A nanobody against proteasome chaperone 4

The starting design is a 126-residue nanobody that sits against a largely helical face of proteasome chaperone 4 from Nakaseomyces. Every structure described here, and every gain, loss or lack of change in binding, is computed rather than measured.

Target sequence: MSQIVVDGLLVRVDCDVEDGVKSPISLNLCLSGDEELKSSRLECYYYTIMGRKDDVLGIPLRDTSSDWIRDLARLCATMITKKYNKPCYVTISTVGENNFQASTIPLLAAVKEHVATLVN

Starting nanobody: QVQLQESGGGLVQAGGSLRLSCAASGGTSDIAYMAWFRQAPGKAREFAAGIFVSNGHTDYEDSVKGRFTISRDNAKNTMYLQMNSLKPEDTAVYYCAADTEDGLYDTDFGSDYAYWGKGTQVTVSS

The predicted pose of the binder on its target:
């Protein structure tokens, strides 16, 4: 488990990797503001697999009203499946509110770096 | 092949405003992210502002937040940078850049974008 801070948004990152050629990677993000973490609510759930011709196929398993959270989940899942050629599950949960927004590029870069420390 | 054409640069007094445009042409369907970089004399080129094509969400360098606004007209494939409250330290060549999603993942989200414009000079006099 790791923590990232971008534009004052606290992001807790949990990544699970199982052995096996086609075993999925699970990435779980929890977004919270300045307040102490309380109960979280699942906001978005996204699944990706590698398709034919190096295309990544993605399916939203749980939708959200937040365009930013939806796209963050899609981008994270797509990036991981593309890099590791494994199925990827991404969950994004929020504490309190679901209207969070932060700089997307630094956050993607930090997630990529964190996952790289766990996937051989 | 994607081509990027900047316009709108020029000379302006401190406190003034300019609006830069970047028109994208060619095979633009794979472009996922567009950005403005700037390079002051004798310095490295640096990110100023960026925008995702899919949802319009923006990223800003701290030194320009609140003063610069990036936007995009999807129908015209044109990106804009509204620059307000300009300061002499904003003097630079401003470059339009564009990348695909794969390019972003491959470059560690750095400054090595797939497509670059030729740049437009912005000069802010004191």
């Amino acid at each position: 488990m790791s923590q990232i801070v971008v534009d004052g948004l606290l992001v807790r990152v949990d990544c699970d990797v199982e052995d096996g050629v086609k075993s999925p990677i699970s990435l779980n993000l929890c977004l919270s503001g300045d307040e102490e973490l309380k109960s979280s609510r699942l906001e978005c759930y996204y699944y990706t697999i590698m398709g034919r011709k190096d295309d990544v196929l993605g399916i939203p398993l749980r939708d959200t009203s937040s365009d930013w959270i939806r796209d963050l989940a899609r981008l994270c899942a797509t990036m991981i499946t593309k890099k590791y050629n494994k199925p990827c599950y991404v969950t994004i949960s929020t504490v309190g509110e679901n209207n969070f927004q932060a700089s997307t590029i630094p956050l993607l870069a930090a997630v990529k770096e964190h996952v790289a420390t766990l996937v051989n | 092949q994607v081509q990027l054409q900047e316009s709108g640069g020029g000379l302006v007094q401190a406190g003034g405003s300019l609006r830069l445009s970047c028109a994208a042409s060619g095979g633009t369907s794979d472009i996922a992210y567009m950005a403005w970089f700037r390079q002051a004399p004798g310095k490295a080129r640096e990110f100023a502002a960026g925008i995702f094509v899919s949802n319009g969400h923006t990223d800003y360098e701290d030194s320009v937040k609140g003063r610069f606004t990036i936007s995009r007209d999807n129908a015209k494939n044109t990106m804009y940078l509204q620059m307000n409250s300009l300061k002499p330290e904003d003097t630079a060549v401003y470059y339009c850049a564009a990348d695909t999603e794969d390019g972003l993942y491959d470059t560690d989200f750095g400054s090595d974008y797939a497509y670059w414009g030729k740049g437009t000079q912005v000069t802010v006099s004191s």

Residues are numbered sequentially along each chain, not by an antibody scheme. The nanobody's Tyr33 in CDR1, Phe52 in CDR2, and Leu104, Tyr105 and Phe109 in CDR3 cover a hydrophobic patch that includes target Leu75, Met79, Ile105 and Leu108. Around it, the nanobody's Glu101, Asp102 and Asp108 form salt bridges with target Arg74, Lys82 and Lys112, respectively, and its framework Lys65 pairs with target Asp7. Each mutant is made from, and compared with, the best nanobody so far, called the working design.

Serine in place of Asp102, in CDR3, is predicted to hurt binding. The salt bridge to target Lys82 becomes a hydrogen bond, while the nanobody's Asp59 and Leu104 lose their packing against target Ile105. The cost may lie in these more distant changes, so it cannot simply be assigned to the missing charge. Asp102 stays.

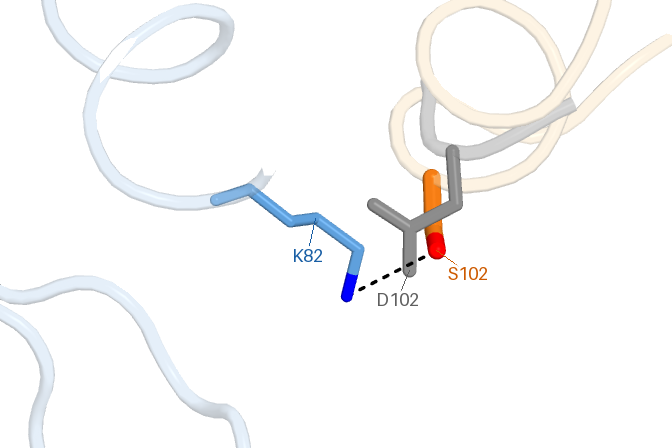
Serine (orange) in place of Asp102 (gray), with target Lys82 (blue). Each close-up shows one of several predicted models, with close polar atoms joined by dashes; a bond that most other predictions lack is treated as absent in the text.

Should histidine be adopted in place of Asp59, in CDR2, the target is expected to be held more weakly. The aspartate lies against target Ser103 and Ile105 and hydrogen bonds to the backbone of Thr104 between them. Histidine touches and hydrogen bonds to Ser103 alone, and the framework salt bridge to target Asp7 disappears. The ring probably fits this backbone less well than a short, oxygen-bearing side chain, and the mutant is set aside.

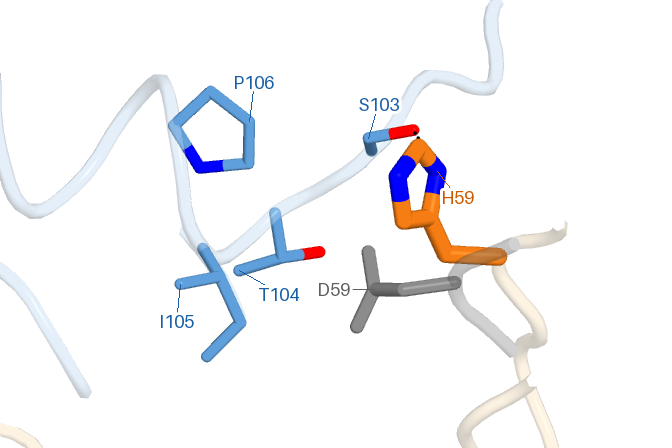
Histidine in place of Asp59, with target Ser103, Thr104, Ile105 and Pro106.

With proline in place of Asp59, predicted binding weakens greatly. The mutant has no reliably modelled placement on the target, so its contacts cannot be read. Proline's side chain cannot accept a hydrogen bond, and its ring may also distort the nanobody's backbone. The aspartate remains.

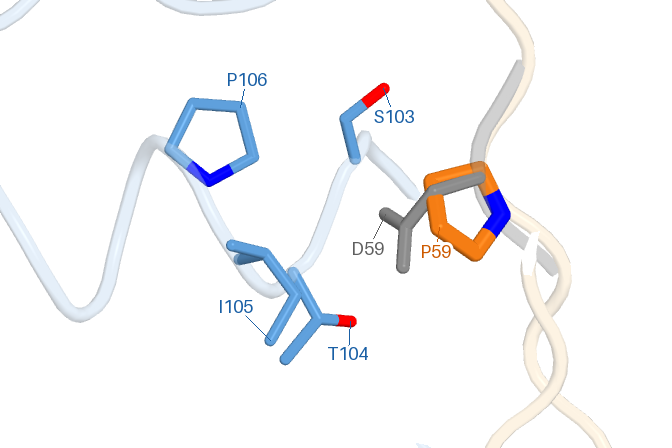
Proline in place of Asp59, laid onto the working design's pose, with target Ser103 through Pro106.

In the presence of phenylalanine in place of Tyr105, in CDR3, modelled binding appears enhanced. Both rings rest on target Thr78 and Met79, and both residues make a backbone hydrogen bond to target Lys112. Phenylalanine also reaches target Leu75, although the nanobody's Leu104 leaves target Ile105. Removing the hydroxyl plausibly lets the ring settle among nonpolar side chains without stripping water from a polar group. Phe105 enters the working design.

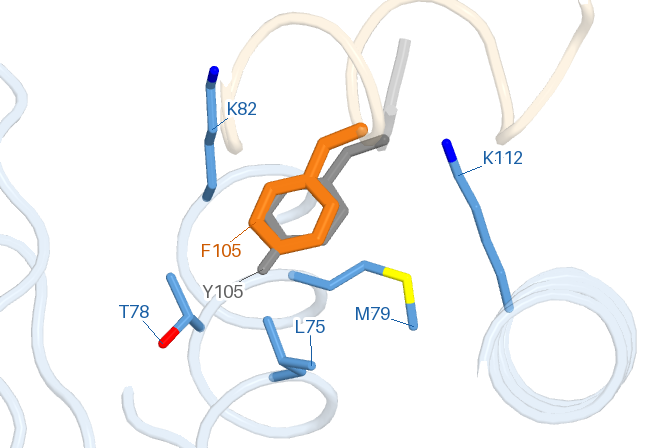
Phenylalanine in place of Tyr105, with target Leu75, Thr78, Met79, Lys82 and Lys112.

Glutamate in place of Phe105 seems, by computation, to hurt binding severely. No dependable complex emerges. The likely difficulty is that a carboxylate, which favors water, replaces a ring lying on target Leu75 and Met79, and the target's nearby lysines apparently do not compensate. Phe105 is retained.

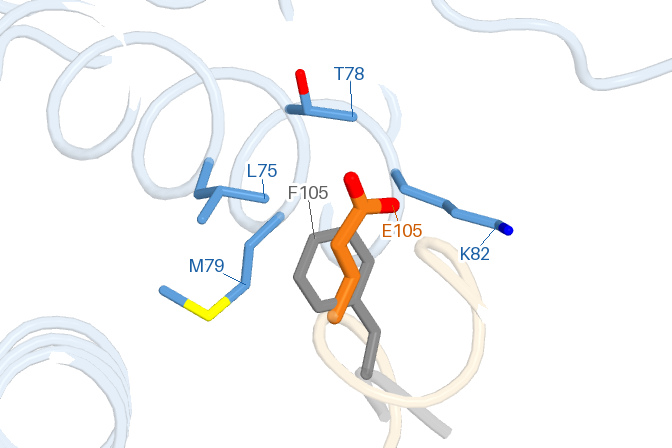
Glutamate in place of Phe105, with target Leu75, Thr78, Met79 and Lys82.

Should arginine be used in place of Tyr33, in CDR1, a weaker hold on the target is predicted. Tyrosine lies against target Ile105, which arginine only grazes. The nanobody's Ser54 and His57 gain contacts, but its Phe52 leaves target Leu75, its Asp59 loses the bond to the target backbone, and the framework salt bridge breaks. A flexible, charged chain seems a poor substitute for a ring beside isoleucine, and Tyr33 stays.

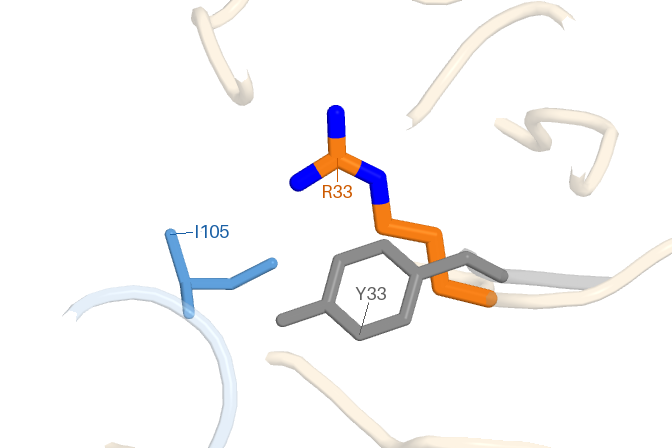
Arginine in place of Tyr33, with target Ile105.

With glycine in place of Phe52, in CDR2, computed binding weakens sharply. Phenylalanine spans target Leu75, Thor104 and Ile105, whereas the mutant cannot be positioned with any certainty. Removing the side chain presumably leaves a cavity over the hydrophobic patch and may loosen the loop. The mutation is dropped.

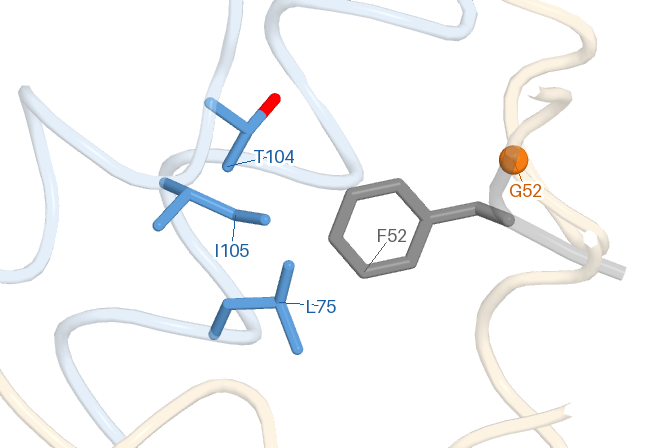
Glycine in place of Phe52, with target Leu75, Thor104 and Ile105.

In the presence of tyrosine in place of Phe109, in CDR3, predicted binding is diminished. Phenylalanine nestles among target Met79, Ile105, Leu108, Ala109 and Lys112, but tyrosine keeps no lasting contact with the target. Gains at the nanobody's Ser54, His57 and Leu104 do not make up the difference. This site may have neither room nor a partner for a hydroxyl, and Phe109 is kept.

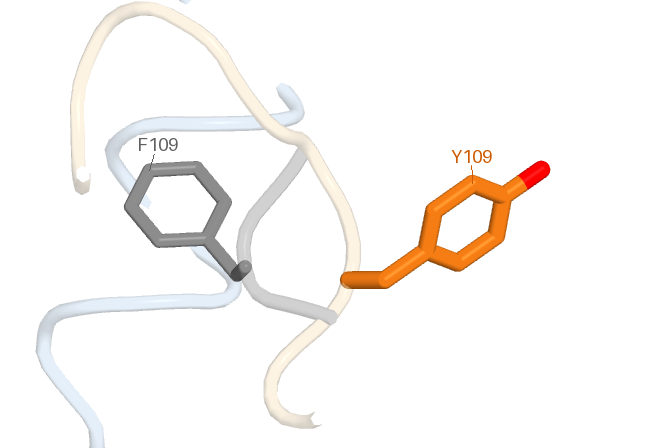
Tyrosine in place of Phe109, with the earlier nanobody laid onto the mutant's pose.

Glycine in place of Glu101, in CDR3, is computed to hurt binding badly. Glutamate both pairs with target Arg74 and leans on target Leu75, uniting a charged tip with a nonpolar stem. Glycine offers neither and adds flexibility. Any of these changes could matter, since the mutant's placement is too uncertain to tell them apart. Glu101 remains.

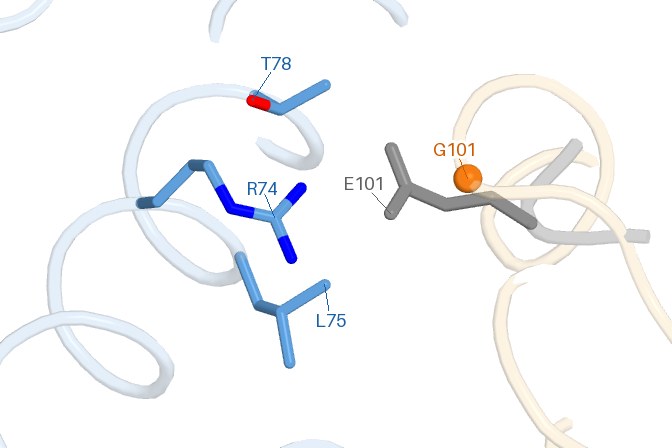
Glycine in place of Glu101, with target Arg74, Leu75 and Thr78.

Should tryptophan be adopted in place of Phe52, the target is expected to be held more tightly. The larger ring preserves the contacts with target Leu75, Thor104 and Ile105 and extends to Leu108. Taken with the glycine mutant, this suggests that the position rewards fuller coverage of the hydrophobic patch. Trp52 joins Phe105 in the working design.

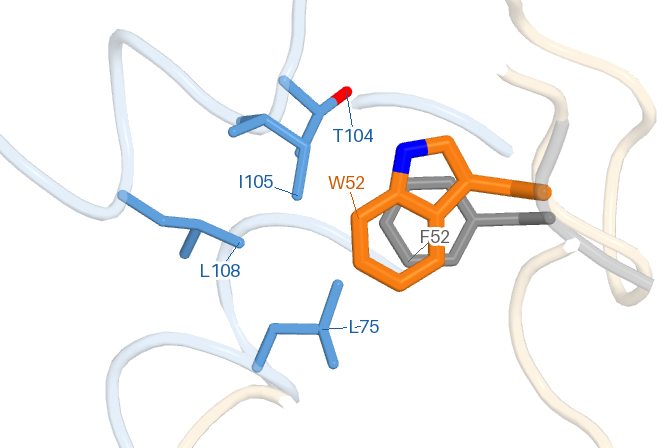
Tryptophan in place of Phe52, with target Leu75, Thor104, Ile105 and Leu108.

With glutamate in place of Asn55, in CDR2, predicted binding improves. Asparagine hydrogen bonds to target Asp71. Glutamate rests against that residue, bringing like charges close, but also forms a salt bridge with target Arg74. Nearby, the nanobody's His57 moves its hydrogen bond and packing from target Gln101 to Asp71, and its Trp52 trades packing for a hydrogen bond with target Thr104. The new ion pair and this rearrangement together appear to outweigh the repulsion. Glu55 is carried forward.

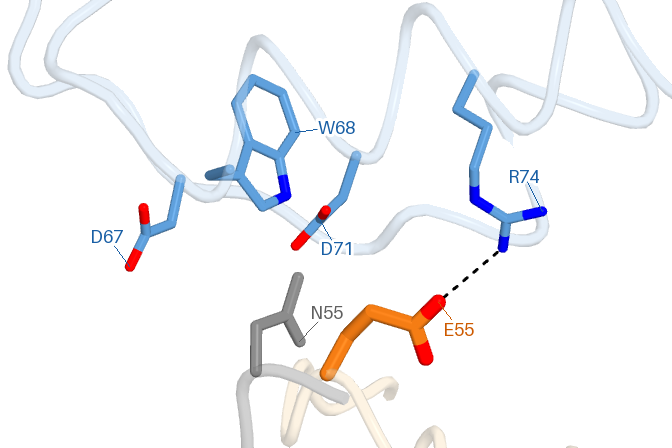
Glutamate in place of Asn55, with target Asp67, Trp68, Asp71 and Arg74.

In the presence of glycine in place of Asp102, modelled binding appears essentially unaffected. Aspartate lies against target Lys82 and forms a salt bridge with it, while glycine scarcely reaches it. The ion pair seems to contribute little here, perhaps because water competes for both charges. The working design is unchanged.

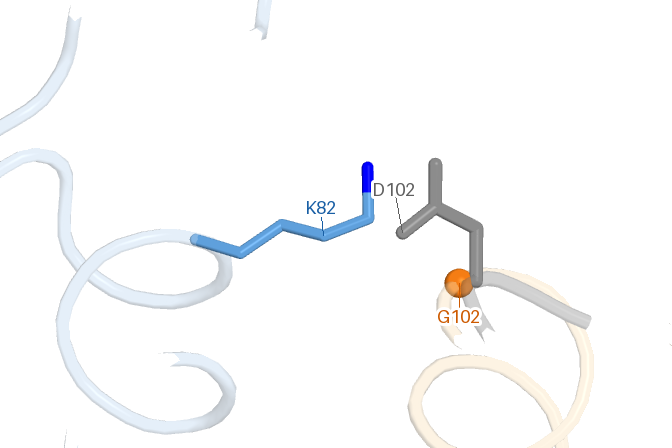
Glycine in place of Asp102, with target Lys82.

Tyrosine in place of Gly110, in CDR3, is predicted to help binding. Glycine has no persistent target contact, whereas the new ring lies on target Ile105. The surrounding loop adjusts: its Phe105 gains contact with target Leu75 as its Glu101 loses it, and its Phe109 exchanges target Met79 for Lys112. That lysine loses its salt bridge with the nanobody's Asp108 but gains a hydrogen bond to the backbone of the neighboring Thr107. Added cover for Ile105 is a plausible source of the benefit, though these shifts may contribute. Tyr110 enters the working design.

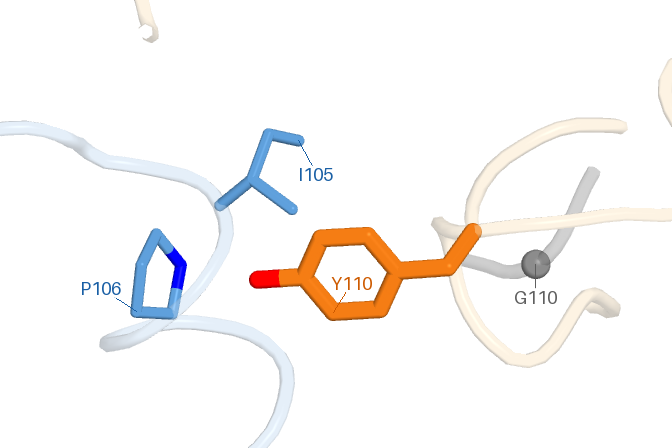
Tyrosine in place of Gly110, with target Ile105 and Pro106.

Should alanine be used in place of Asp59, a far weaker hold is predicted. In the working design, the aspartate touches target Ser103 and Ile105 and hydrogen bonds to the side chain of Thr104 and the backbone of both Thr104 and Ile105. The mutant yields no trustworthy arrangement of the two proteins. A methyl group cannot make those bonds, which suggests that small size alone is insufficient. Asp59 stays.

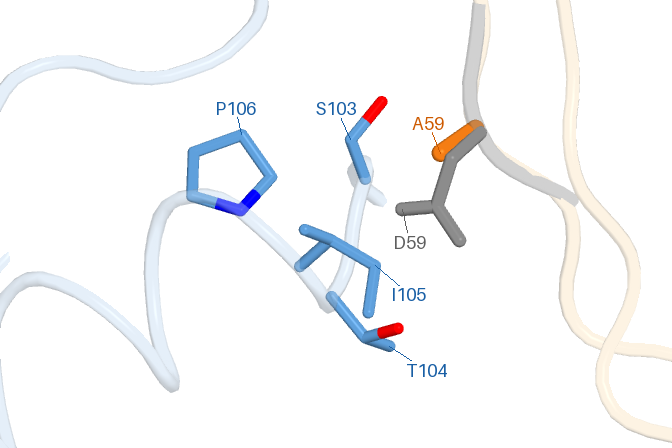
Alanine in place of Asp59, laid onto the working design's pose, with target Ser103 through Pro106.

With serine in place of Asp59, computed binding holds about steady. Serine reproduces the aspartate's packing and hydrogen bonds, and the flanking Thr58 and Tyr60 add bonds from their backbones to target Thr104 and Ser103. Like-charge crowding eases between the nanobody's Glu55 and target Asp71 but arises between its Asp62 and target Asp7. Set beside histidine, proline and alanine, serine implies that the position needs compact hydrogen bonding more than charge. With no clear gain, the working design keeps Asp59.

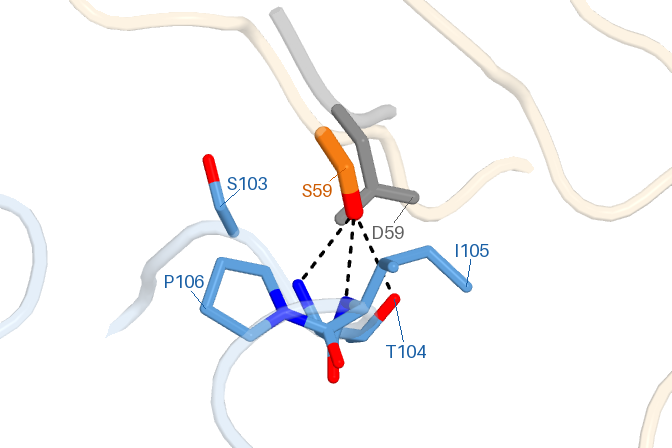
Serine in place of Asp59, with target Ser103, Thr104, Ile105 and Pro106.

In the presence of glutamine in place of Asp102, predicted binding appears little changed. Glutamine still lies against target Lys82 but forms no salt bridge. Like glycine, it suggests that the charge is dispensable. The contacts at this position do not explain why serine fares worse, though that mutant comes from an earlier working design. Asp102 is left in place.

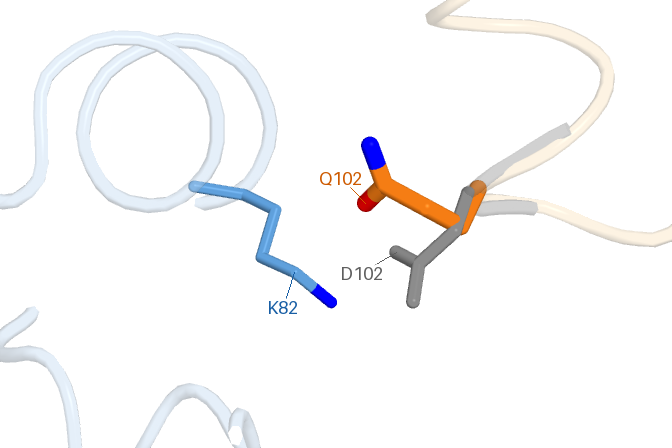
Glutamine in place of Asp102, with target Lys82.

Serine in place of Tyr33 seems, in the model, to hurt binding greatly. The ring's contact with target Ile105 vanishes, and serine finds no stable partner on the target. The nanobody's Trp52, Phe105 and Phe109 also lose contacts with target Thr104, Leu75 and Lys112, respectively, although its Phe109 regains target Met79 and its Tyr110 reaches target Pro106. Since arginine also disturbs other contacts, Tyr33 may brace the interface as well as cover Ile105. It is retained.

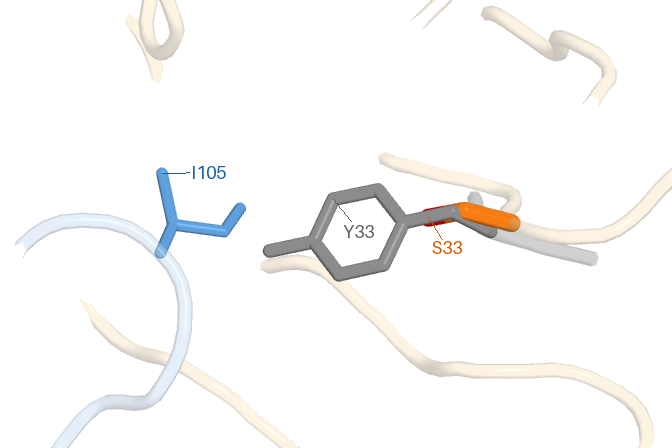
Serine in place of Tyr33, with target Ile105.

The best design overall carries tryptophan in place of Phe52, glutamate in place of Asn55, phenylalanine in place of Tyr105 and tyrosine in place of Gly110. It is predicted to bind far better than the starting design, and its interface is modelled with confidence.

Final nanobody: QVQLQESGGGLVQAGGSLRLSCAASGGTSDIAYMAWFRQAPGKAREFAAGIWVSEGHTDYEDSVKGRFTISRDNAKNTMYLQMNSLKPEDTAVYYCAADTEDGLFDTDFYSDYAYWGKGTQVTVSS

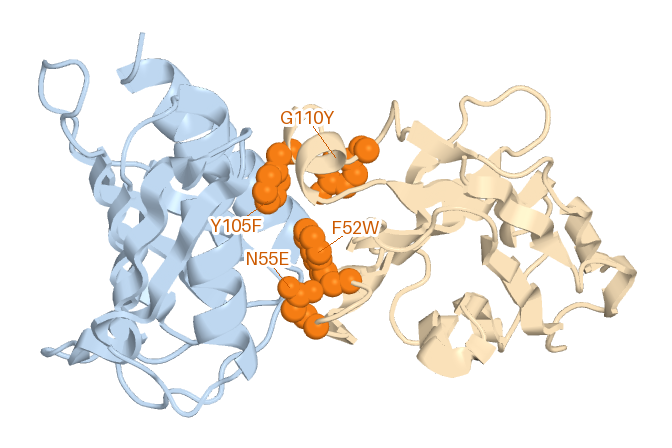
The final complex, with the target pale blue, the nanobody pale orange and the side chains that differ from the start as orange spheres.

Against this target, the predictions favor broad aromatic coverage of the patch formed by its Leu75, Met79, Ile105 and Leu108. On the nanobody, that means tyrosine at 33 and 110, tryptophan at 52, and phenylalanine at 105 and 109. They also favor a compact hydrogen-bonding residue at 59, aspartate or serine, to meet the target backbone at Thr104 and Ile105, and glutamates at 55 and 101 to pair with target Arg74. The salt bridge from position 102 to target Lys82 appears optional, although serine there is disfavored in the starting design. The predictions argue against shrinking the nanobody's side chains at 33, 52 or 101, putting arginine at 33 or glutamate at 105, having a ring hydroxyl at 105 or 109, and placing histidine, proline or alanine at 59.